# Redesigning a minibinder, replacement by replacement

The target is a CobQ/CobB/MinD/ParA nucleotide binding domain-containing protein.

Target sequence: MAKVFAIFGTSSHCGKTTLVAAFCRALSNRGFRVAPFKAQNMSLNSYVTPEGGEIARAQALQAFASRIEPSVHMNPVLLKPSGRMRSQLVLLGKPVRDIDAKRYFSENKKELFEIALKSLKQLCSKFDFVVIEGAGSAAEPNLYNRISLT

Starting binder: MRRSLRLKRRDGRFLDFLILEATEDTVTVDAYVGTSPDGSSRPDADFHVRFTVPRQGESPEEVAREIARDVAEL

Every structure and binding outcome here comes from computation rather than experiment.

## R13->T

Problem: Binder R13, on strand 2, only grazes target S11 and G15. Would R13->T count as an affinity-maturing change?

Solution: No, predicted affinity erodes sharply. T13 makes no lasting target contact, though losing so light a touch hardly explains the drop.

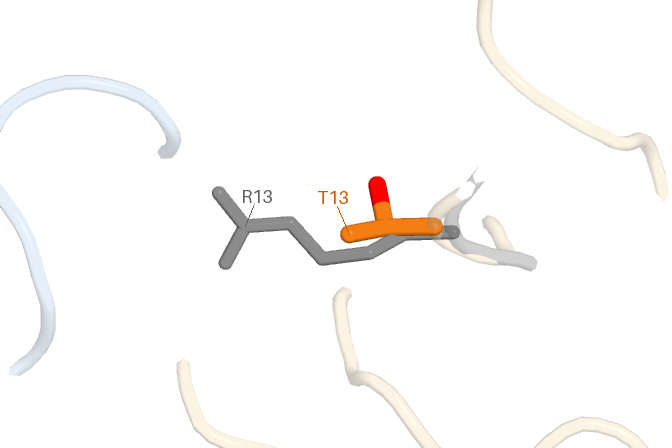
R13->T with the old binder overlaid on the new pose: old side chain gray, new one orange, and no target residue (blue elsewhere) near enough to draw. Dashes in these pictures mark polar contacts in a single prediction; the description keeps to bonds found in a majority of the models.

## D46->L, E66->D, I67->W, L74->Q

Problem: Binder D46, on strand 4, touches target S11. From the binder's helix, E66 and I67 engage target R30, while terminal L74 rests on target A22 and R25. What happens to binding with these four replacements?

Solution: Predicted binding decreases steeply. No reliable bound arrangement emerges, and no single replacement can be blamed.

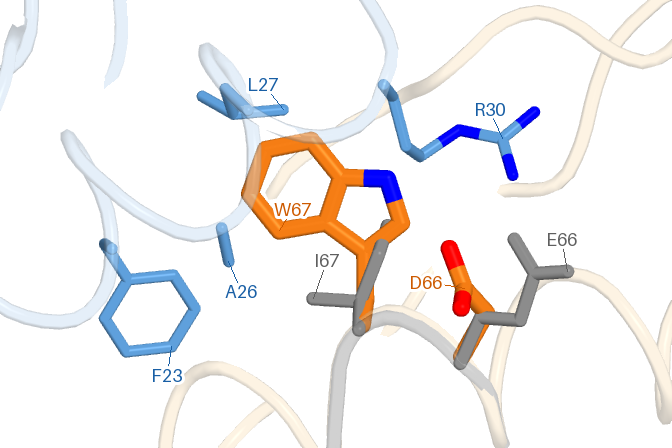
I67->W and E66->D overlaid on the earlier pose, beside target F23, A26, L27 and R30.

## E58->W

Problem: Binder loop residue E58 forms a salt bridge with target R30. What is the effect of E58->W on binding?

Solution: Negative, and strongly so in the prediction. The binder's placement becomes uncertain, plausibly because bulky, neutral tryptophan cannot balance the arginine's charge.

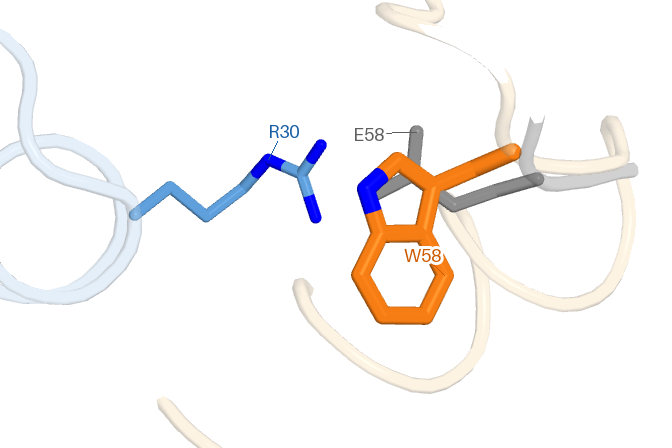
E58->W overlaid on the earlier pose, beside target R30.

## R13->Q, F17->M, V49->L, L74->M

Problem: On binder strand 2, R13 grazes target S11 and G15, and F17 meets target F23. Strand 4's V49 contacts target F5, I7 and F23, and L74 touches target A22 and R25. Would I regret ordering this variant?

Solution: Probably; modelled binding gets much worse. Q13 and M17 hold no stable contacts and L49 loses target F5, although M74 adds target A21. Thinner packing against the target's aromatic rings may contribute.

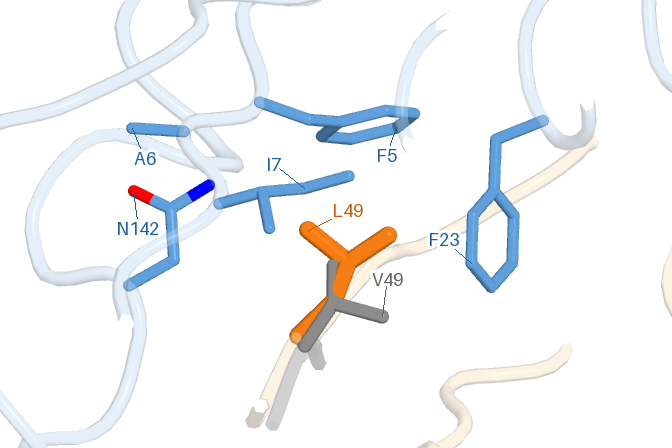
V49->L among target F5, A6, I7 and F23.

## V63->A

Problem: V63, in the binder's helix, leans on target R30. Is V63->A enhancing, neutral or detrimental to affinity?

Solution: Detrimental, by a large predicted margin. A63 loses the contact, suggesting that a lone methyl group is too short to support the arginine.

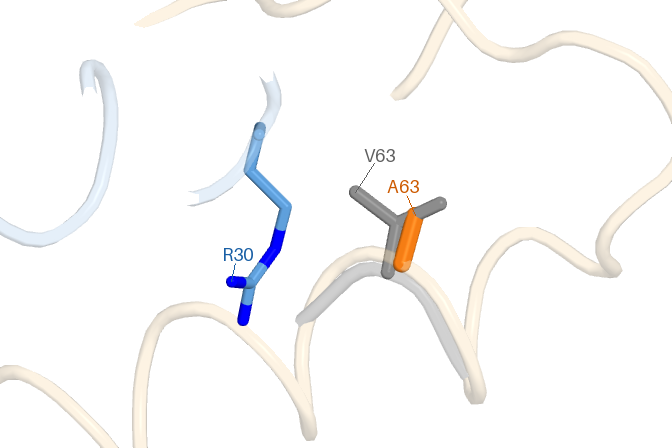
V63->A beside target R30.

## H48->D, F51->Y, P54->M, I67->L

Problem: Along binder strand 4, H48 pairs backbones with target F8, F51 meets target F5 and F23, and P54 touches target K3, F32 and F129. Helix residue I67 contacts target R30. Would these replacements mature affinity?

Solution: No, computed affinity falls heavily, with no dependable pose. Disturbing three residues of the pairing strand may be responsible, but their effects cannot be separated.

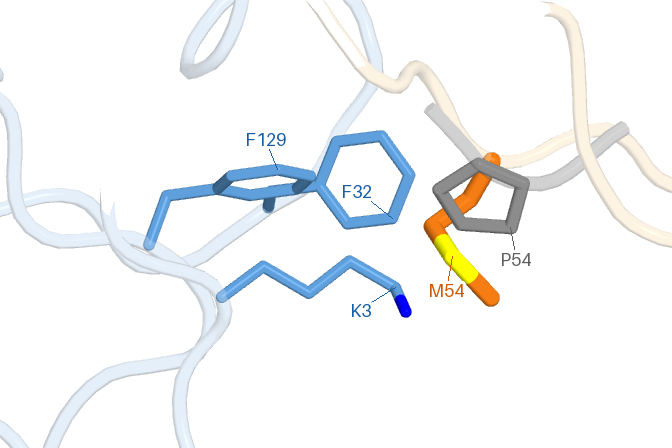
P54->M overlaid on the earlier pose, near target K3, F32 and F129.

## D46->R

Problem: Binder D46 sits against S11 in a target loop. What happens to binding if I introduce D46->R?

Solution: Binding is predicted to decrease greatly, and the pose is unresolved. The longer side chain or reversed charge may suit this loop poorly.

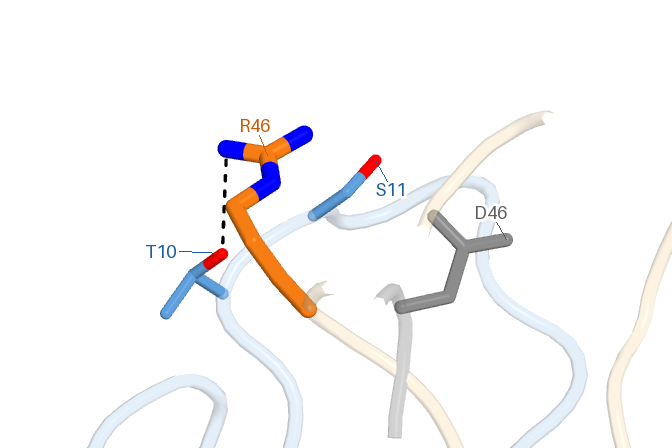
D46->R beside target T10 and S11.

## A31->L, D46->T, F47->T, E66->Y

Problem: Binder A31, on strand 3, brushes target F23. D46 touches target S11, its neighbor F47 spans target I7, G9, S11, G15, K16 and L19, and E66 pairs with target R30. What is this variant's effect?

Solution: Negative, with a large predicted loss and no trustworthy placement. Removing both a broad aromatic contact and a salt bridge is a possible cause.

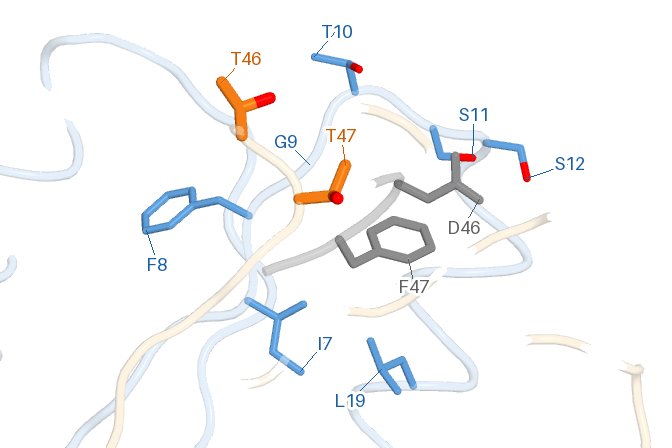
F47->T and D46->T overlaid on the earlier pose, along target I7 through S12 and L19.

## L74->M

Problem: The binder's last residue, L74, rests on A22 and R25 of a target helix. Is L74->M something I'd regret ordering?

Solution: No, it improves predicted binding and takes over from the starting design as the running best. M74 keeps both contacts and adds target A21, while binder V49 gains target A6. Methionine's longer, flexible chain probably reaches further across the helix. Its earlier appearance in a losing variant therefore points to trouble from its companions there.

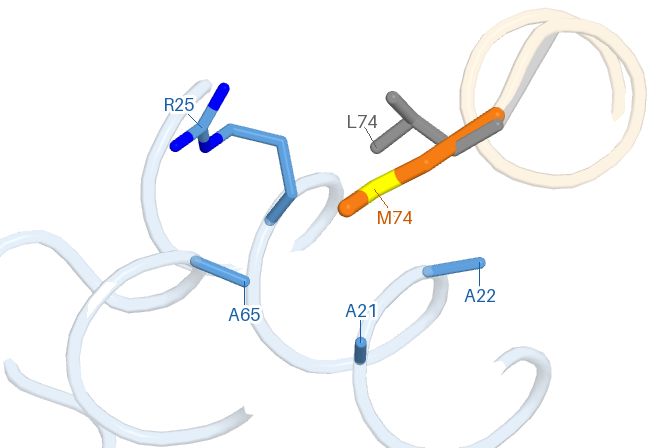
L74->M among target A21, A22, R25 and A65.

## F17->Y, F47->L, E66->D, D70->A

Problem: Binder F17 meets target F23, F47 now covers target G15, K16 and L19, and E66 pairs with target R30. Helix residue D70 touches target A26 and hydrogen-bonds to target N29. Is this set enhancing, neutral or detrimental?

Solution: Detrimental: predicted binding falls far below the running best. Alanine cannot make D70's side-chain hydrogen bond, but without a credible pose the cause stays open.

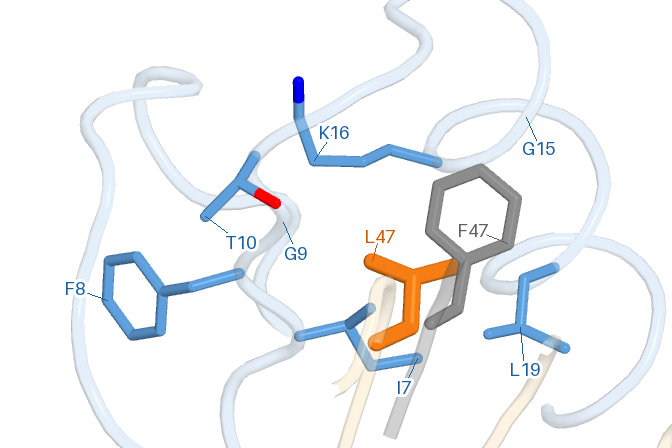
F47->L in the combined variant, near target I7 through T10, G15, K16 and L19.

## F47->L

Problem: Binder F47 lies against target G15, K16 and L19, where a loop enters a helix. Would F47->L alone mature affinity?

Solution: No, predicted affinity stays about flat, and the running best keeps F47. L47 retains those contacts and adds target C14, whose backbone also gains a hydrogen bond from binder R13. An aromatic ring seems unnecessary here.

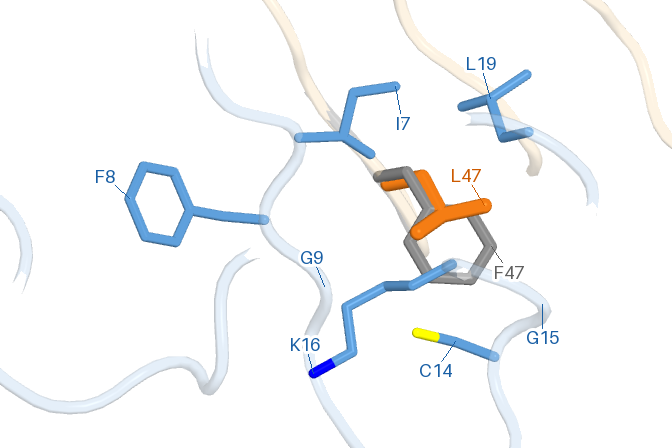
F47->L near target I7 through G9, C14, G15, K16 and L19.

## V63->Y

Problem: Binder V63 nestles against target R30. What happens to binding with V63->Y?

Solution: Modelled binding decreases drastically, leaving no well-defined complex. Since alanine also fares badly, this position appears to need something near valine's size.

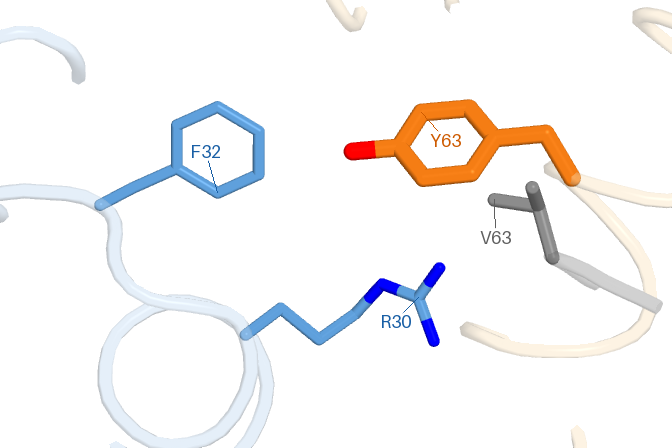
V63->Y beside target R30 and F32.

## R9->M, F47->L, H48->Y, M74->Y

Problem: Binder R9, on strand 1, touches target L19, and F47 covers target G15, K16 and L19. H48 pairs backbones with target F8, and M74 meets target A21, A22 and R25. How do these replacements affect binding?

Solution: Positively. Predicted binding improves, and all four enter the running best. Y74 keeps methionine's contacts and adds target T18 and A65. L47 and R13 again pick up target C14, Y48 preserves the backbone bond, and M9 only skims target L19. Since F47->L alone is neutral, the wider reach of Y74 is an appealing explanation, but no variant isolates it.

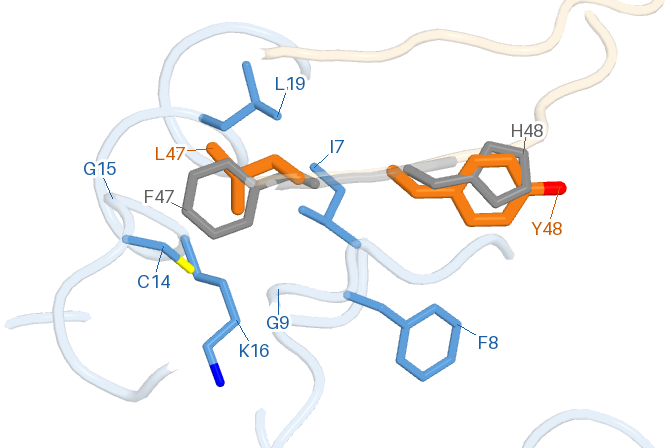
F47->L and H48->Y near target I7 through G9, C14, G15, K16 and L19.

## F17->R, R50->D, F51->G, E66->D

Problem: Binder F17 contacts target F23, R50 on strand 4 brushes target F5, and F51 meets both rings. E66 pairs with target R30. Would I regret ordering this set?

Solution: Probably; expected binding gets far worse. R17 loses target F23, and G51 merely grazes target V4 and F5. Also gone are binder D46's backbone bond to target T10, L47's contact with target G15 and V49's with target A6. D66 keeps the salt bridge, D50 pairs backbones with target A6, and V53 and I67 reach target F5 and F23, respectively. Those gains apparently cannot offset the lost packing.

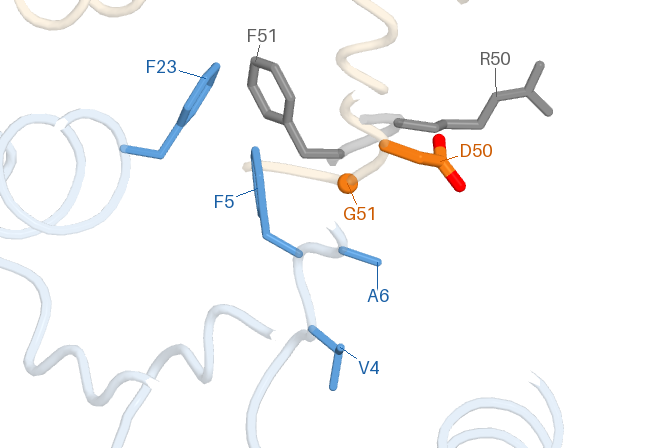
F51->G and R50->D beside target V4, F5, A6 and F23.

## L7->Q, K8->R, S41->T, V49->T

Problem: Binder L7 and K8 on strand 1, and S41 in a loop, have no persistent target contacts. V49 touches target F5, A6, I7 and F23. Is this variant enhancing, neutral or detrimental?

Solution: Neutral in the prediction, so the running best stands. The first three positions remain disengaged. T49 contacts target F5, I7 and F23 and hydrogen-bonds to target A6's backbone. Threonine's valine-like shape probably preserves the fit.

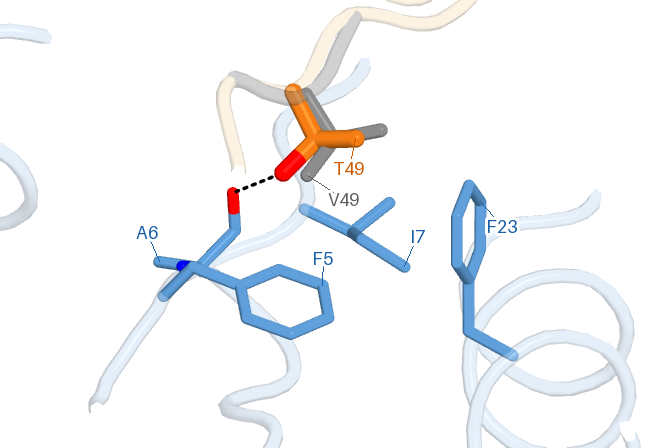
V49->T among target F5, A6, I7 and F23.

## Y48->W, F51->H, E58->Q, V71->A

Problem: Binder Y48 pairs backbones with target F8, F51 meets target F5 and F23, and E58 bridges to target R30. Helix residue V71 touches target A22 and F23. Would these replacements mature affinity?

Solution: No, predicted affinity erodes badly, and the binder cannot be placed reliably. Reduced hydrophobic packing and a lost charge may both matter.

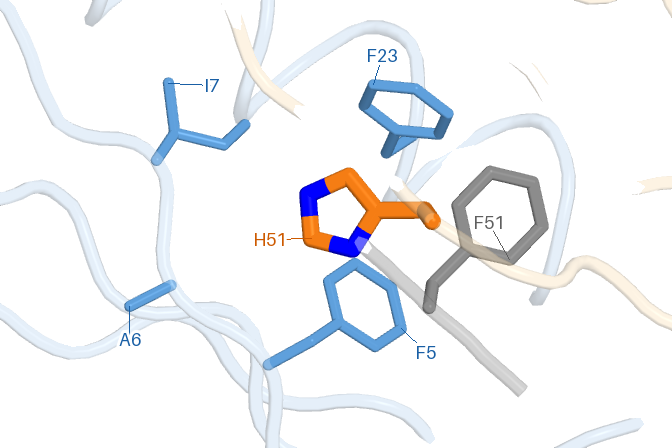
F51->H near target F5, A6, I7 and F23.

## E66->D

Problem: Binder E66 forms a salt bridge with target R30. What happens to binding with E66->D alone?

Solution: Predicted binding stays roughly put, and the running best keeps E66. D66 maintains the bridge, and binder I67 gains target F23. The shorter acid seems sufficient, so it is unlikely to explain by itself the earlier losses that include it.

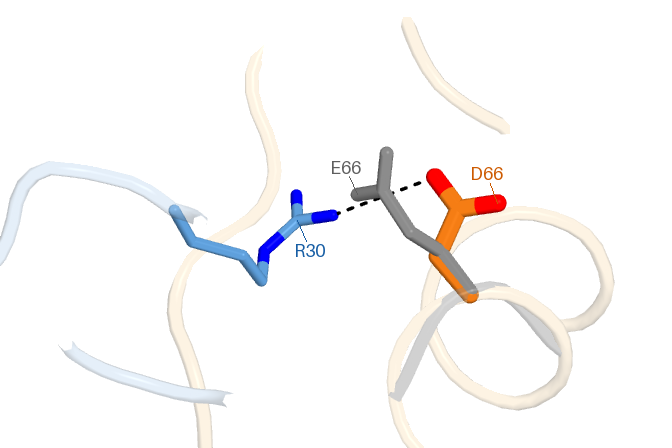
E66->D beside target R30.

## D46->E, E58->P, I67->T, D70->E

Problem: Binder D46 shares a backbone hydrogen bond with target T10. E58 and I67 engage target R30, and D70 meets target A26 and N29. What is this variant's effect?

Solution: Negative, with far weaker computed binding and no convincing pose. Losing the acid at position 58 recurs in poor variants, although the other replacements may share the blame.

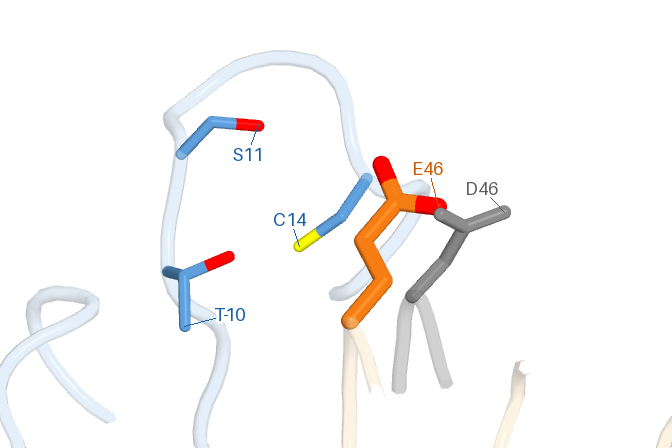
D46->E near target T10, S11 and C14.

## F17->W, L47->W, F51->Y, V63->E

Problem: Binder F17 touches target F23, and L47 covers target C14, G15, K16 and L19. F51 meets target F5 and F23, and V63 supports target R30. Is this an order I'd regret?

Solution: Probably; predicted binding is much worse. W47 and Y51 keep their predecessors' contacts, with W47 adding a hydrogen bond to target C14's backbone, and I67 gains target F23. However, W17 disengages, E63 scarcely reaches target R30, and E58 loses its salt bridge. Binder V49 and V53 also lose target A6 and F32, respectively. Together the replacements may shift the binder enough to loosen its wider fit.

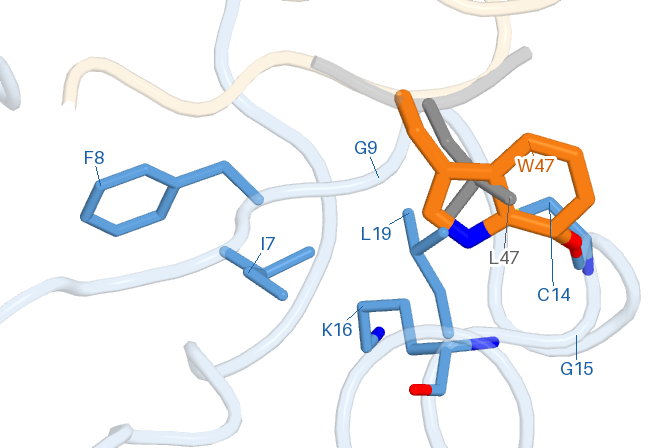
L47->W near target I7 through G9, C14, G15, K16 and L19.

## What this target wants from a binder

The overall best carries R9->M, F47->L, H48->Y and L74->Y, the last by way of methionine. Its interface is confidently modelled, and its predicted binding is far better than the starting design's.

Final binder: MRRSLRLKMRDGRFLDFLILEATEDTVTVDAYVGTSPDGSSRPDADLYVRFTVPRQGESPEEVAREIARDVAEY

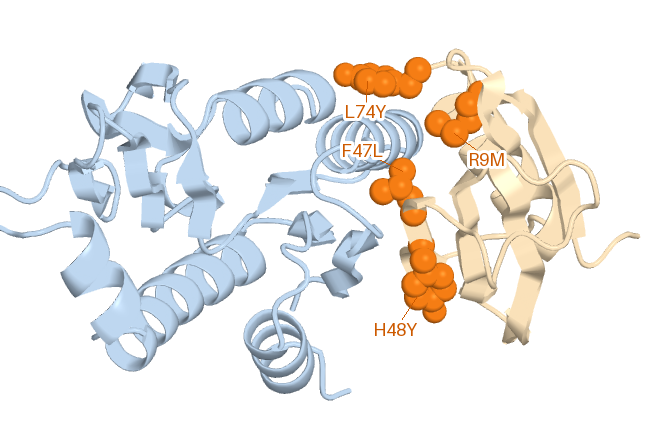
The whole final complex, target pale blue and binder pale orange, with side chains that differ from the start as orange spheres.

The predictions favor a binder strand whose backbone bonds to target T10 and F8 through positions 46 and 48. They support aspartate at 46, leucine or phenylalanine at 47, and compact valine or threonine at 49. Phenylalanines at binder positions 17 and 51, with V71, cover the hydrophobic patch around target F23, while V53 and P54 cover target F32 and F129.

Around target R30, they favor binder glutamate at 58, either acid at 66 and valine at 63, with I67 and D70 retained nearby. Position 74 appears to reward a larger side chain reaching across the target helix: methionine, or tyrosine in the combination tested.

The predictions argue against R13->T, D46->R, E58->W, and alanine or tyrosine at 63. Replacing binder F17 or F51 also looks risky, though that evidence comes only from variants with several replacements.